The surface that this minibinder covered on its target, mitochondrial Cx9C motif-containing protein 4, was made of helices and the loops beside them. It offered a stretch of aliphatic and aromatic side chains, interspersed with glutamines and serines, along with a few charged residues. The 70-residue binder lay against it with two helices and a short loop.

Target sequence: MGISIDEAIKQDPPCYSKACAIQSCIQKNNFDESKCQDQIDALYACCAEFYRRKGRDAKSVSCPKPNLLDLKIKQRKEERENGGSGSSSREAKRR

Starting binder sequence: SAREIRSLQKELAAVHRRERRRALRRAGGSSLDVRRVRKAFFELFAAFFAAVAAQDVREMRRVIREVRRQ

Here is the predicted structure of the unmutated complex.
């Protein structure tokens, strides 16, 4: 059972358990992070809430920088809307 | 690249385990020193997997170098 975002933000570093969940999933899945998207999404959510509460100048080693985090969240939403394939949407597999 | 990222993940797993074990041996029976080692290595793990989530290869490599320097 994973901990809530409220509890994770209070960790030192904030959100570290969400990063640990990614590691555990990756080891279980032969280092294939594509099978760990749920855990990656959970880290994004924790870090987004961390920055929302503490400000975009706040720091946690468990969190990508705010601008990069925003980009990854946007890319992830586009991937889910496209059925989880070809996130390189610019010229993707237009055949 | 996905192959490069998987290689770095495998490298981190091996180096982190080895260097953490060595650091714990140096800490001996001191509970304070053991806590310091555990915290340092937890933070390095967290930083690495945040970099994985962001596909930030430069940060992945930086963290591996830091683990080796422990």
């Amino acid at each position: 059972m994973g901990i809530s975002i409220d509890e994770a933000i209070k960790q030192d570093p904030p959100c570290y358990s969400k990063a640990c969940a990614i590691q555990s999933c990756i080891q279980k899945n032969n280092f294939d992070e594509s099978k760990c998207q749920d855990q990656i999404d959970a880290l994004y959510a924790c870090c987004a809430e961390f920055y929302r509460r503490k400000g975009r100048d706040a720091k946690s080693v468990s969190c990508p920088k705010p601008n990069l985090l925003d980009l990854k969240i946007k890319q992830r939403k586009e991937e889910r809307e496209n059925g989880g394939s070809g996130s390189s949407s610019r010229e993707a597999k237009r055949r | 690249s996905a192959r490069e990222i998987r290689s770095l993940q495998k490298e981190l797993a091996a180096v982190h385990r080895r260097e953490r074990r060595r650091a714990l041996r140096r800490a001996g029976g001191s509970s304070l020193d053991v806590r310091r080692v555990r915290k340092a290595f937890f933070e390095l793990f967290a930083a690495f997997f945040a970099a994985v989530a962001a596909q930030d290869v430069r940060e992945m490599r930086r963290v591996i170098r830091e683990v080796r320097r422990q």

The binder's first helix met the target around Ile26 and Phe31, while its second ran from the target's Asp12, past Gln23, to Pro64 and Leu68. Each variant was compared with the current lead, initially the starting design. All structures, and all verdicts on whether binding grew, fell or held steady, came from computation rather than measurement.

The first mutation was Ala53 to Trp, in the binder's second helix. The alanine rested against the target's Ile40, and its backbone formed a hydrogen bond with Tyr44. Predicted binding was far weaker, and the variant could not be placed reliably on the target. A large indole ring probably did not fit where a methyl group had been.

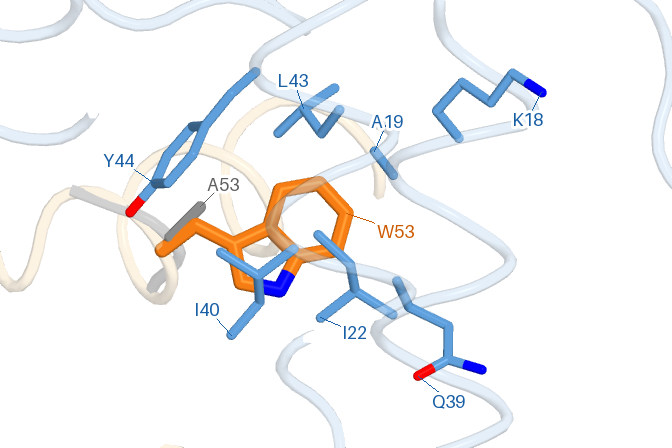
Ala53 to Trp laid onto the earlier pose, with the old side chain gray, the new one orange, and target residues including Ile40 and Tyr44 blue. Throughout, dashed lines are the polar contacts of just the one model drawn; the description keeps to bonds found in a majority of the models.

Next door, the binder's Ala54, which touched the target's Pro64 and Leu68, was changed to Tyr. This was expected to hurt binding badly. No dependable model of the complex emerged, perhaps because the helix passed too close to those residues to admit an aromatic ring.

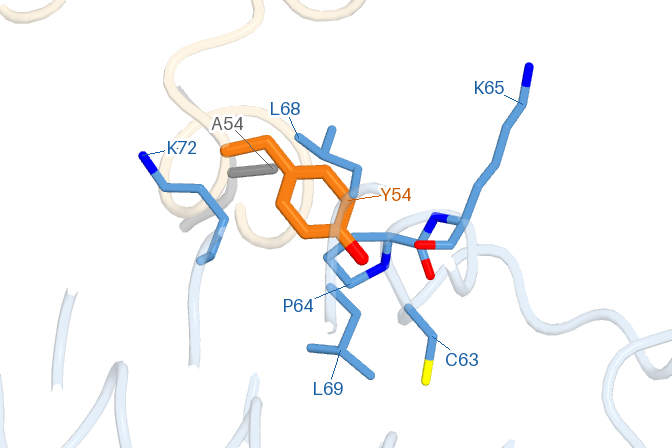
Ala54 to Tyr on the earlier pose, near the target's Pro64, Leu68 and Lys72.

Ala53 to Met put a flexible chain in place of the binder's methyl group beside the target's Ile40. The mutation was predicted to impair binding severely, and it left the binder's position uncertain. Methionine is slimmer and more adaptable than tryptophan, so the space here appeared to be tight.

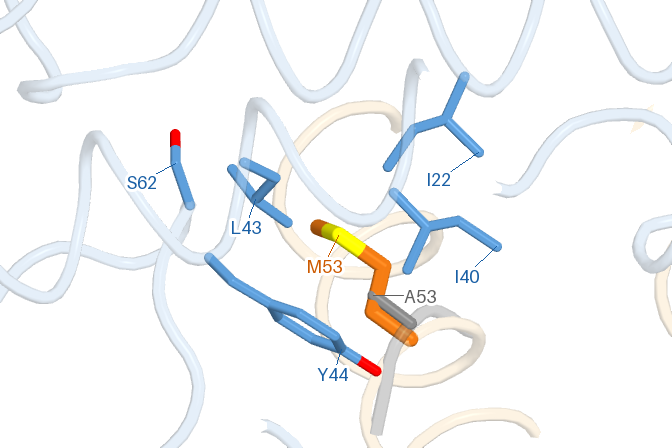
Ala53 to Met on the earlier pose, with the target's Ile22, Ile40, Leu43 and Tyr44.

One turn back along the binder's helix, Ala50 lay against the target's Ser62 and Cys63. With Ala50 to Tyr, predicted binding was about the same. The tyrosine kept both contacts, reached Pro64 and made a hydrogen bond to the backbone of Ser62. The binder also shifted: its Phe42 met the target's Ala19, and its Phe45 met Ile26 and Phe31, but its Arg6 lost a salt bridge to the target's Asp32 and its Gln9 left Ile26. Gains and losses plausibly cancelled, and the mutation was not kept.

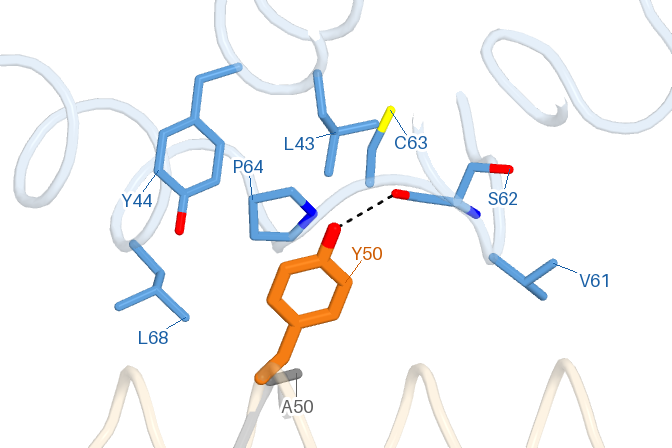
Ala50 to Tyr, with the old binder laid onto the new pose beside the target's Ser62, Cys63 and Pro64.

Ala53 to Gly removed the binder side chain that touched the target's Ile40. Predicted binding was much weaker, with no trustworthy bound arrangement. Glycine gives up that packing and tends to loosen a helix. Together with the two larger replacements, this suggested that the position needed a small side chain that favors helices.

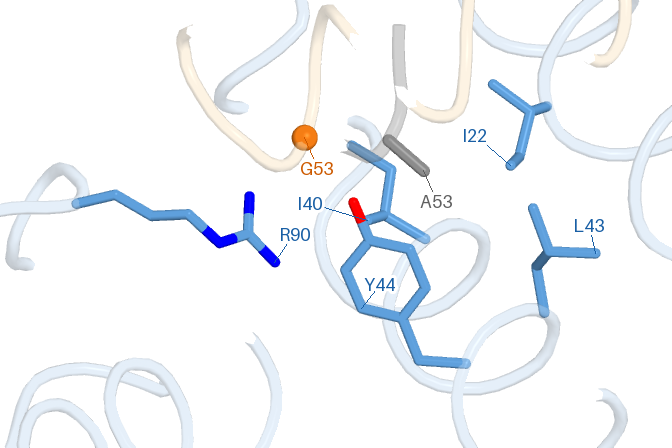
Ala53 to Gly, shown with the target's Ile22, Ile40, Leu43 and Tyr44.

Phe49, also in the binder's second helix, spread its ring across the target's Ile22, Gln23 and Ile26. Phe49 to His was expected to hurt greatly, and the complex could not be modelled with confidence. One possible reason was that histidine brought polar ring nitrogens against two isoleucines, whose side chains offer no hydrogen bonds.

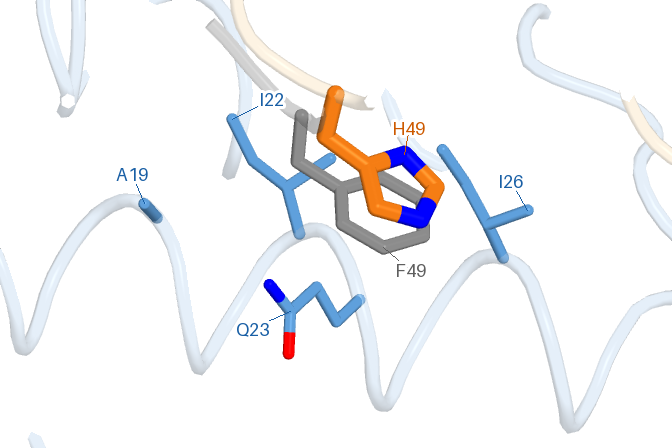
Phe49 to His beside the target's Ala19, Ile22, Gln23 and Ile26.

On the same binder helix, Ala47 to Val enlarged a residue that only grazed the target's Val61. The variant had far weaker predicted binding and no well-defined position on the target. So faint a contact did not explain the loss, although valine's branched side chain suits a helix less well than alanine's does.

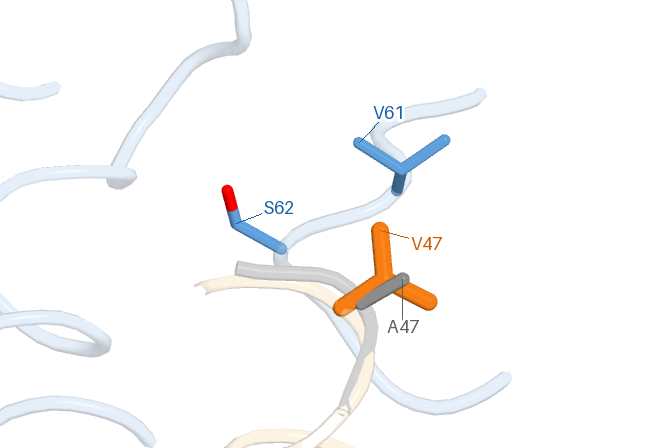
Ala47 to Val on the earlier pose, next to the target's Val61 and Ser62.

In the binder's loop, Gln55 leaned on the target's Lys72 and shared a hydrogen bond with it. Gln55 to Val left predicted binding essentially unchanged. Valine hardly reached the lysine, and the binder's Arg6 again parted from the target's Asp32. Both polar pairings may have been worth little because water competes for such groups. The starting design remained the current lead.

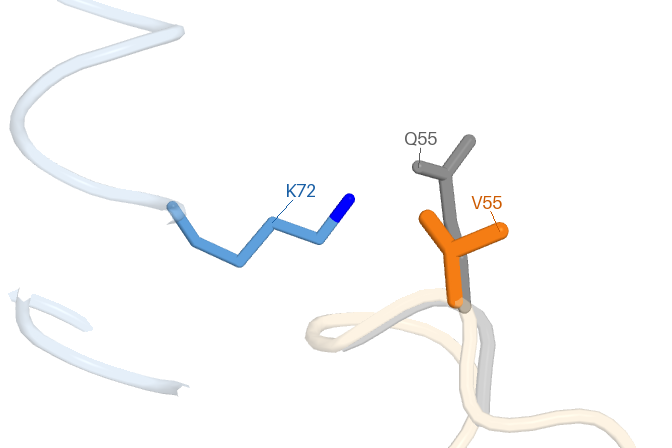
Gln55 to Val, with the target's Lys72.

Ala54 to Trp returned to the binder position facing the target's Pro64 and Leu68. It was predicted to impair binding heavily. As with tyrosine, no convincing complex was obtained, which supported the idea that there was little room for bulk here.

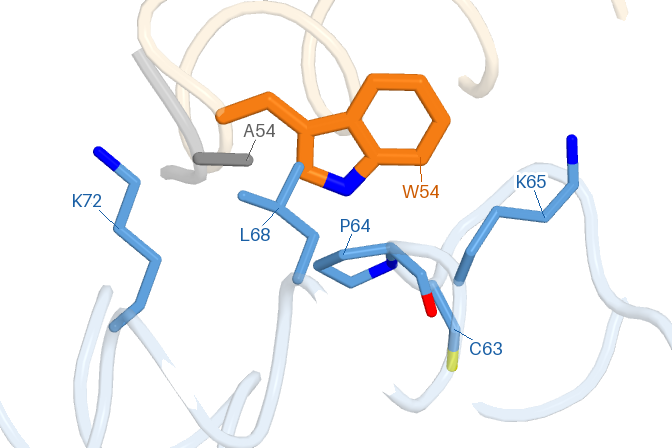
Ala54 to Trp among the target's Cys63, Pro64, Lys65, Leu68 and Lys72.

The binder's loop residue Asp56, which just brushed the target's Leu68, was changed to Phe. Predicted binding became far weaker, and the binder's placement was unclear. The contacts gave no explanation, though aspartate often stabilizes turns and helix ends in ways that phenylalanine cannot.

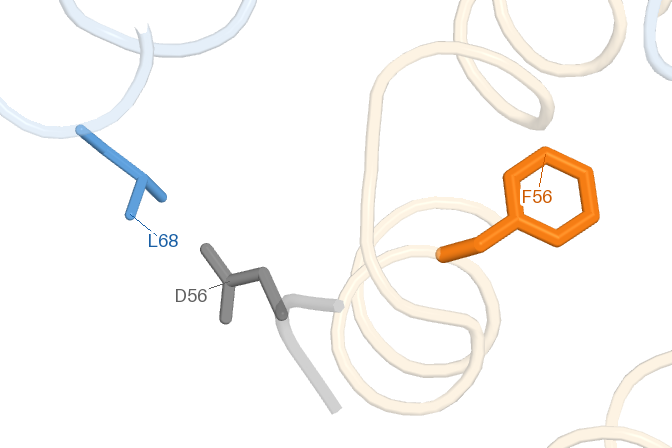
Asp56 to Phe on the earlier pose, near the target's Leu68.

Phe42 to Gly took from the binder's second helix a ring that had no consistent contact with the target. This was expected to help a great deal, and the variant became the current lead. The glycine only skimmed the target's Tyr16, and the binder's Arg6 lost its packing against Asp32, so new contacts did not account for the gain. The ring may have hindered the helix from settling onto the target.

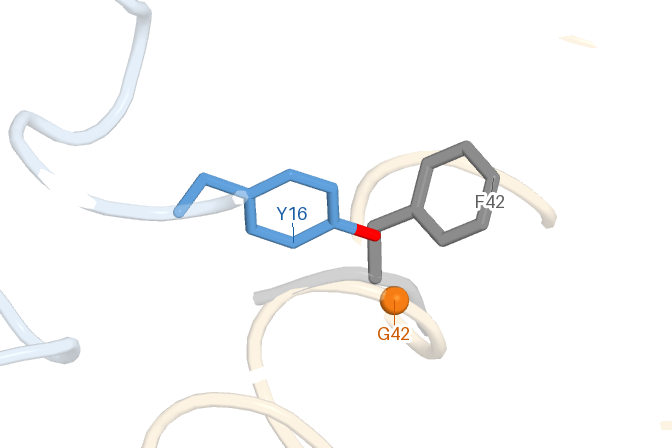
Phe42 to Gly, with the target's Tyr16.

With Gly42 in place, Gln9 in the binder's first helix touched the target's Ile26 and Phe31. Gln9 to Arg made predicted binding weaker and was set aside. The arginine held both contacts and even added a hydrogen bond to the backbone of Phe31. The cost of partly burying a charge beside hydrophobic residues may have outweighed that bond.

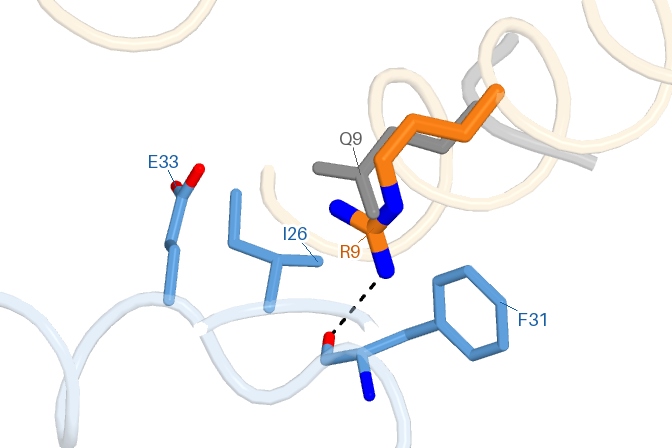
Gln9 to Arg beside the target's Ile26, Phe31 and Glu33.

A turn earlier in that helix, Ile5 to Arg replaced a binder residue that scarcely reached the target's Glu33. The mutation was predicted to improve binding and joined Gly42 in the current lead. Arginine lay against Glu33 and formed a salt bridge with it. Its length and positive charge probably suited this acidic spot better than a shorter hydrocarbon chain did.

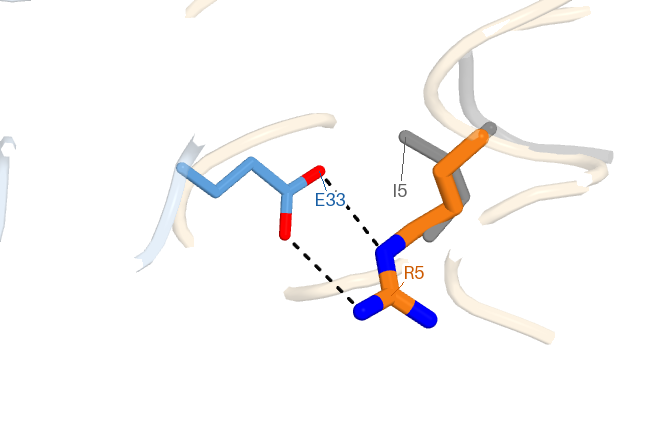
Ile5 to Arg, with the target's Glu33.

In the new lead, the binder's Gln9 had a hydrogen bond to the target's Glu33 as well as its contacts with Ile26 and Phe31. Gln9 to Leu was expected neither to help nor to hurt. Leucine kept the packing but could not make the hydrogen bond, and the binder's Val52 lost touch with Glu33. A better hydrophobic match may have offset those losses. Glutamine was retained.

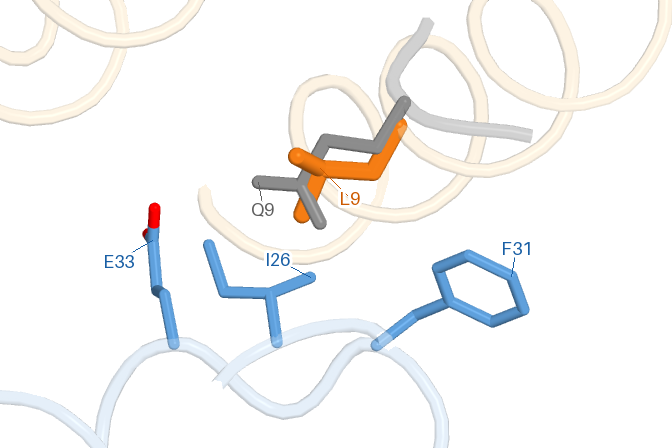
Gln9 to Leu near the target's Ile26, Phe31 and Glu33.

Phe49 to Gly removed the binder's ring from the target's Ile22, Gln23 and Ile26. Predicted binding was stronger, and the mutation was carried forward. Glycine made only glancing contact with the target's Ala19, Ile22, Gln23 and Leu43. Elsewhere, the binder's Gln9 switched its hydrogen bond from Glu33 to Gln23, and its Phe45 gained contacts with the target's Cys20 and Gln27, while its Arg5 and Val52 no longer packed against Glu33. The freed space probably let these neighbors rearrange, whereas histidine had kept much of the bulk and added polarity. Histidine had been tested without Gly42 and Arg5, however, so the comparison was indirect.

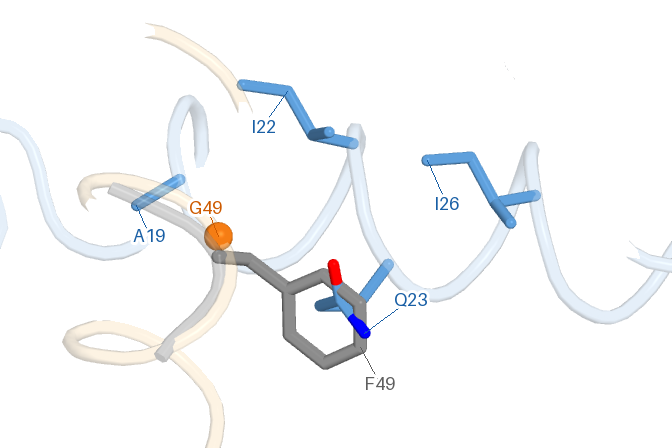
Phe49 to Gly, shown with the target's Ala19, Ile22, Gln23 and Ile26.

Phe45 to Arg altered the binder's second helix where it now rested on the target's Cys20, Gln23 and Gln27. Predicted binding stayed about level. Arginine remained against Gln23 and formed hydrogen bonds with Ser24 and Gln27, apparently trading aromatic packing for polar contacts of similar value. The current lead kept its phenylalanine.

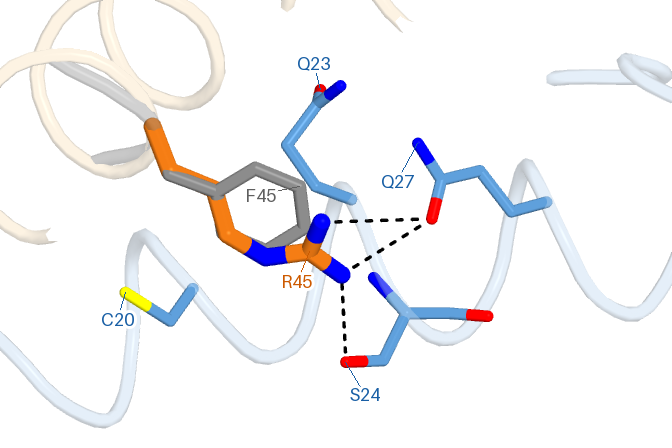
Phe45 to Arg beside the target's Cys20, Gln23, Ser24 and Gln27.

The best design overall combined Ile5 to Arg, Phe42 to Gly and Phe49 to Gly. Its interface was modelled with confidence, and its predicted binding was far stronger than that of the starting design.

Final binder sequence: SARERRSLQKELAAVHRRERRRALRRAGGSSLDVRRVRKAFGELFAAFGAAVAAQDVREMRRVIREVRRQ

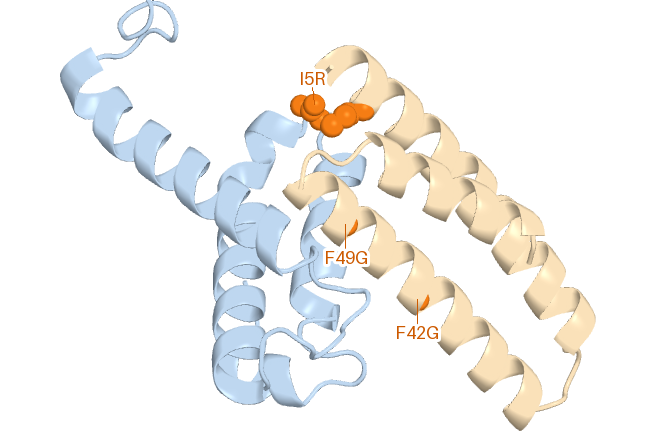
The whole final complex, with the target pale blue, the binder pale orange and the side chains that differ from the start as orange spheres.

Against this target, the predictions favored a second binder helix with small residues along much of its contact face. Glycine did better than phenylalanine at positions 42 and 49, although alanine was not tried at either. Alanine was preferred at position 53, by the target's Tyr44, at 54, against Pro64 and Leu68, and at 47. There was more freedom at binder position 50, which accepted alanine or tyrosine, at 45, which accepted phenylalanine or arginine, and at 55 in the loop, which accepted glutamine or valine.

On the first helix, the predictions favored a long, positive side chain at position 5 to pair with the target's Glu33, and an uncharged one, glutamine or leucine, at position 9 over Ile26 and Phe31. In the final model, the binder's Arg6, Lys10 and Ala13 also gathered around Phe31, its Lys39 formed a salt bridge with the target's Asp12, and its Ala46 and Phe48 touched Tyr16 and Gln23, respectively. None of these was varied, so their contributions remained untested.

The changes to avoid in the binder, by these predictions, were large side chains at 53 or 54, glycine at 53, valine at 47, histidine at 49, phenylalanine at 56 and arginine at 9. Room for the second helix to settle appeared to matter more than added contacts.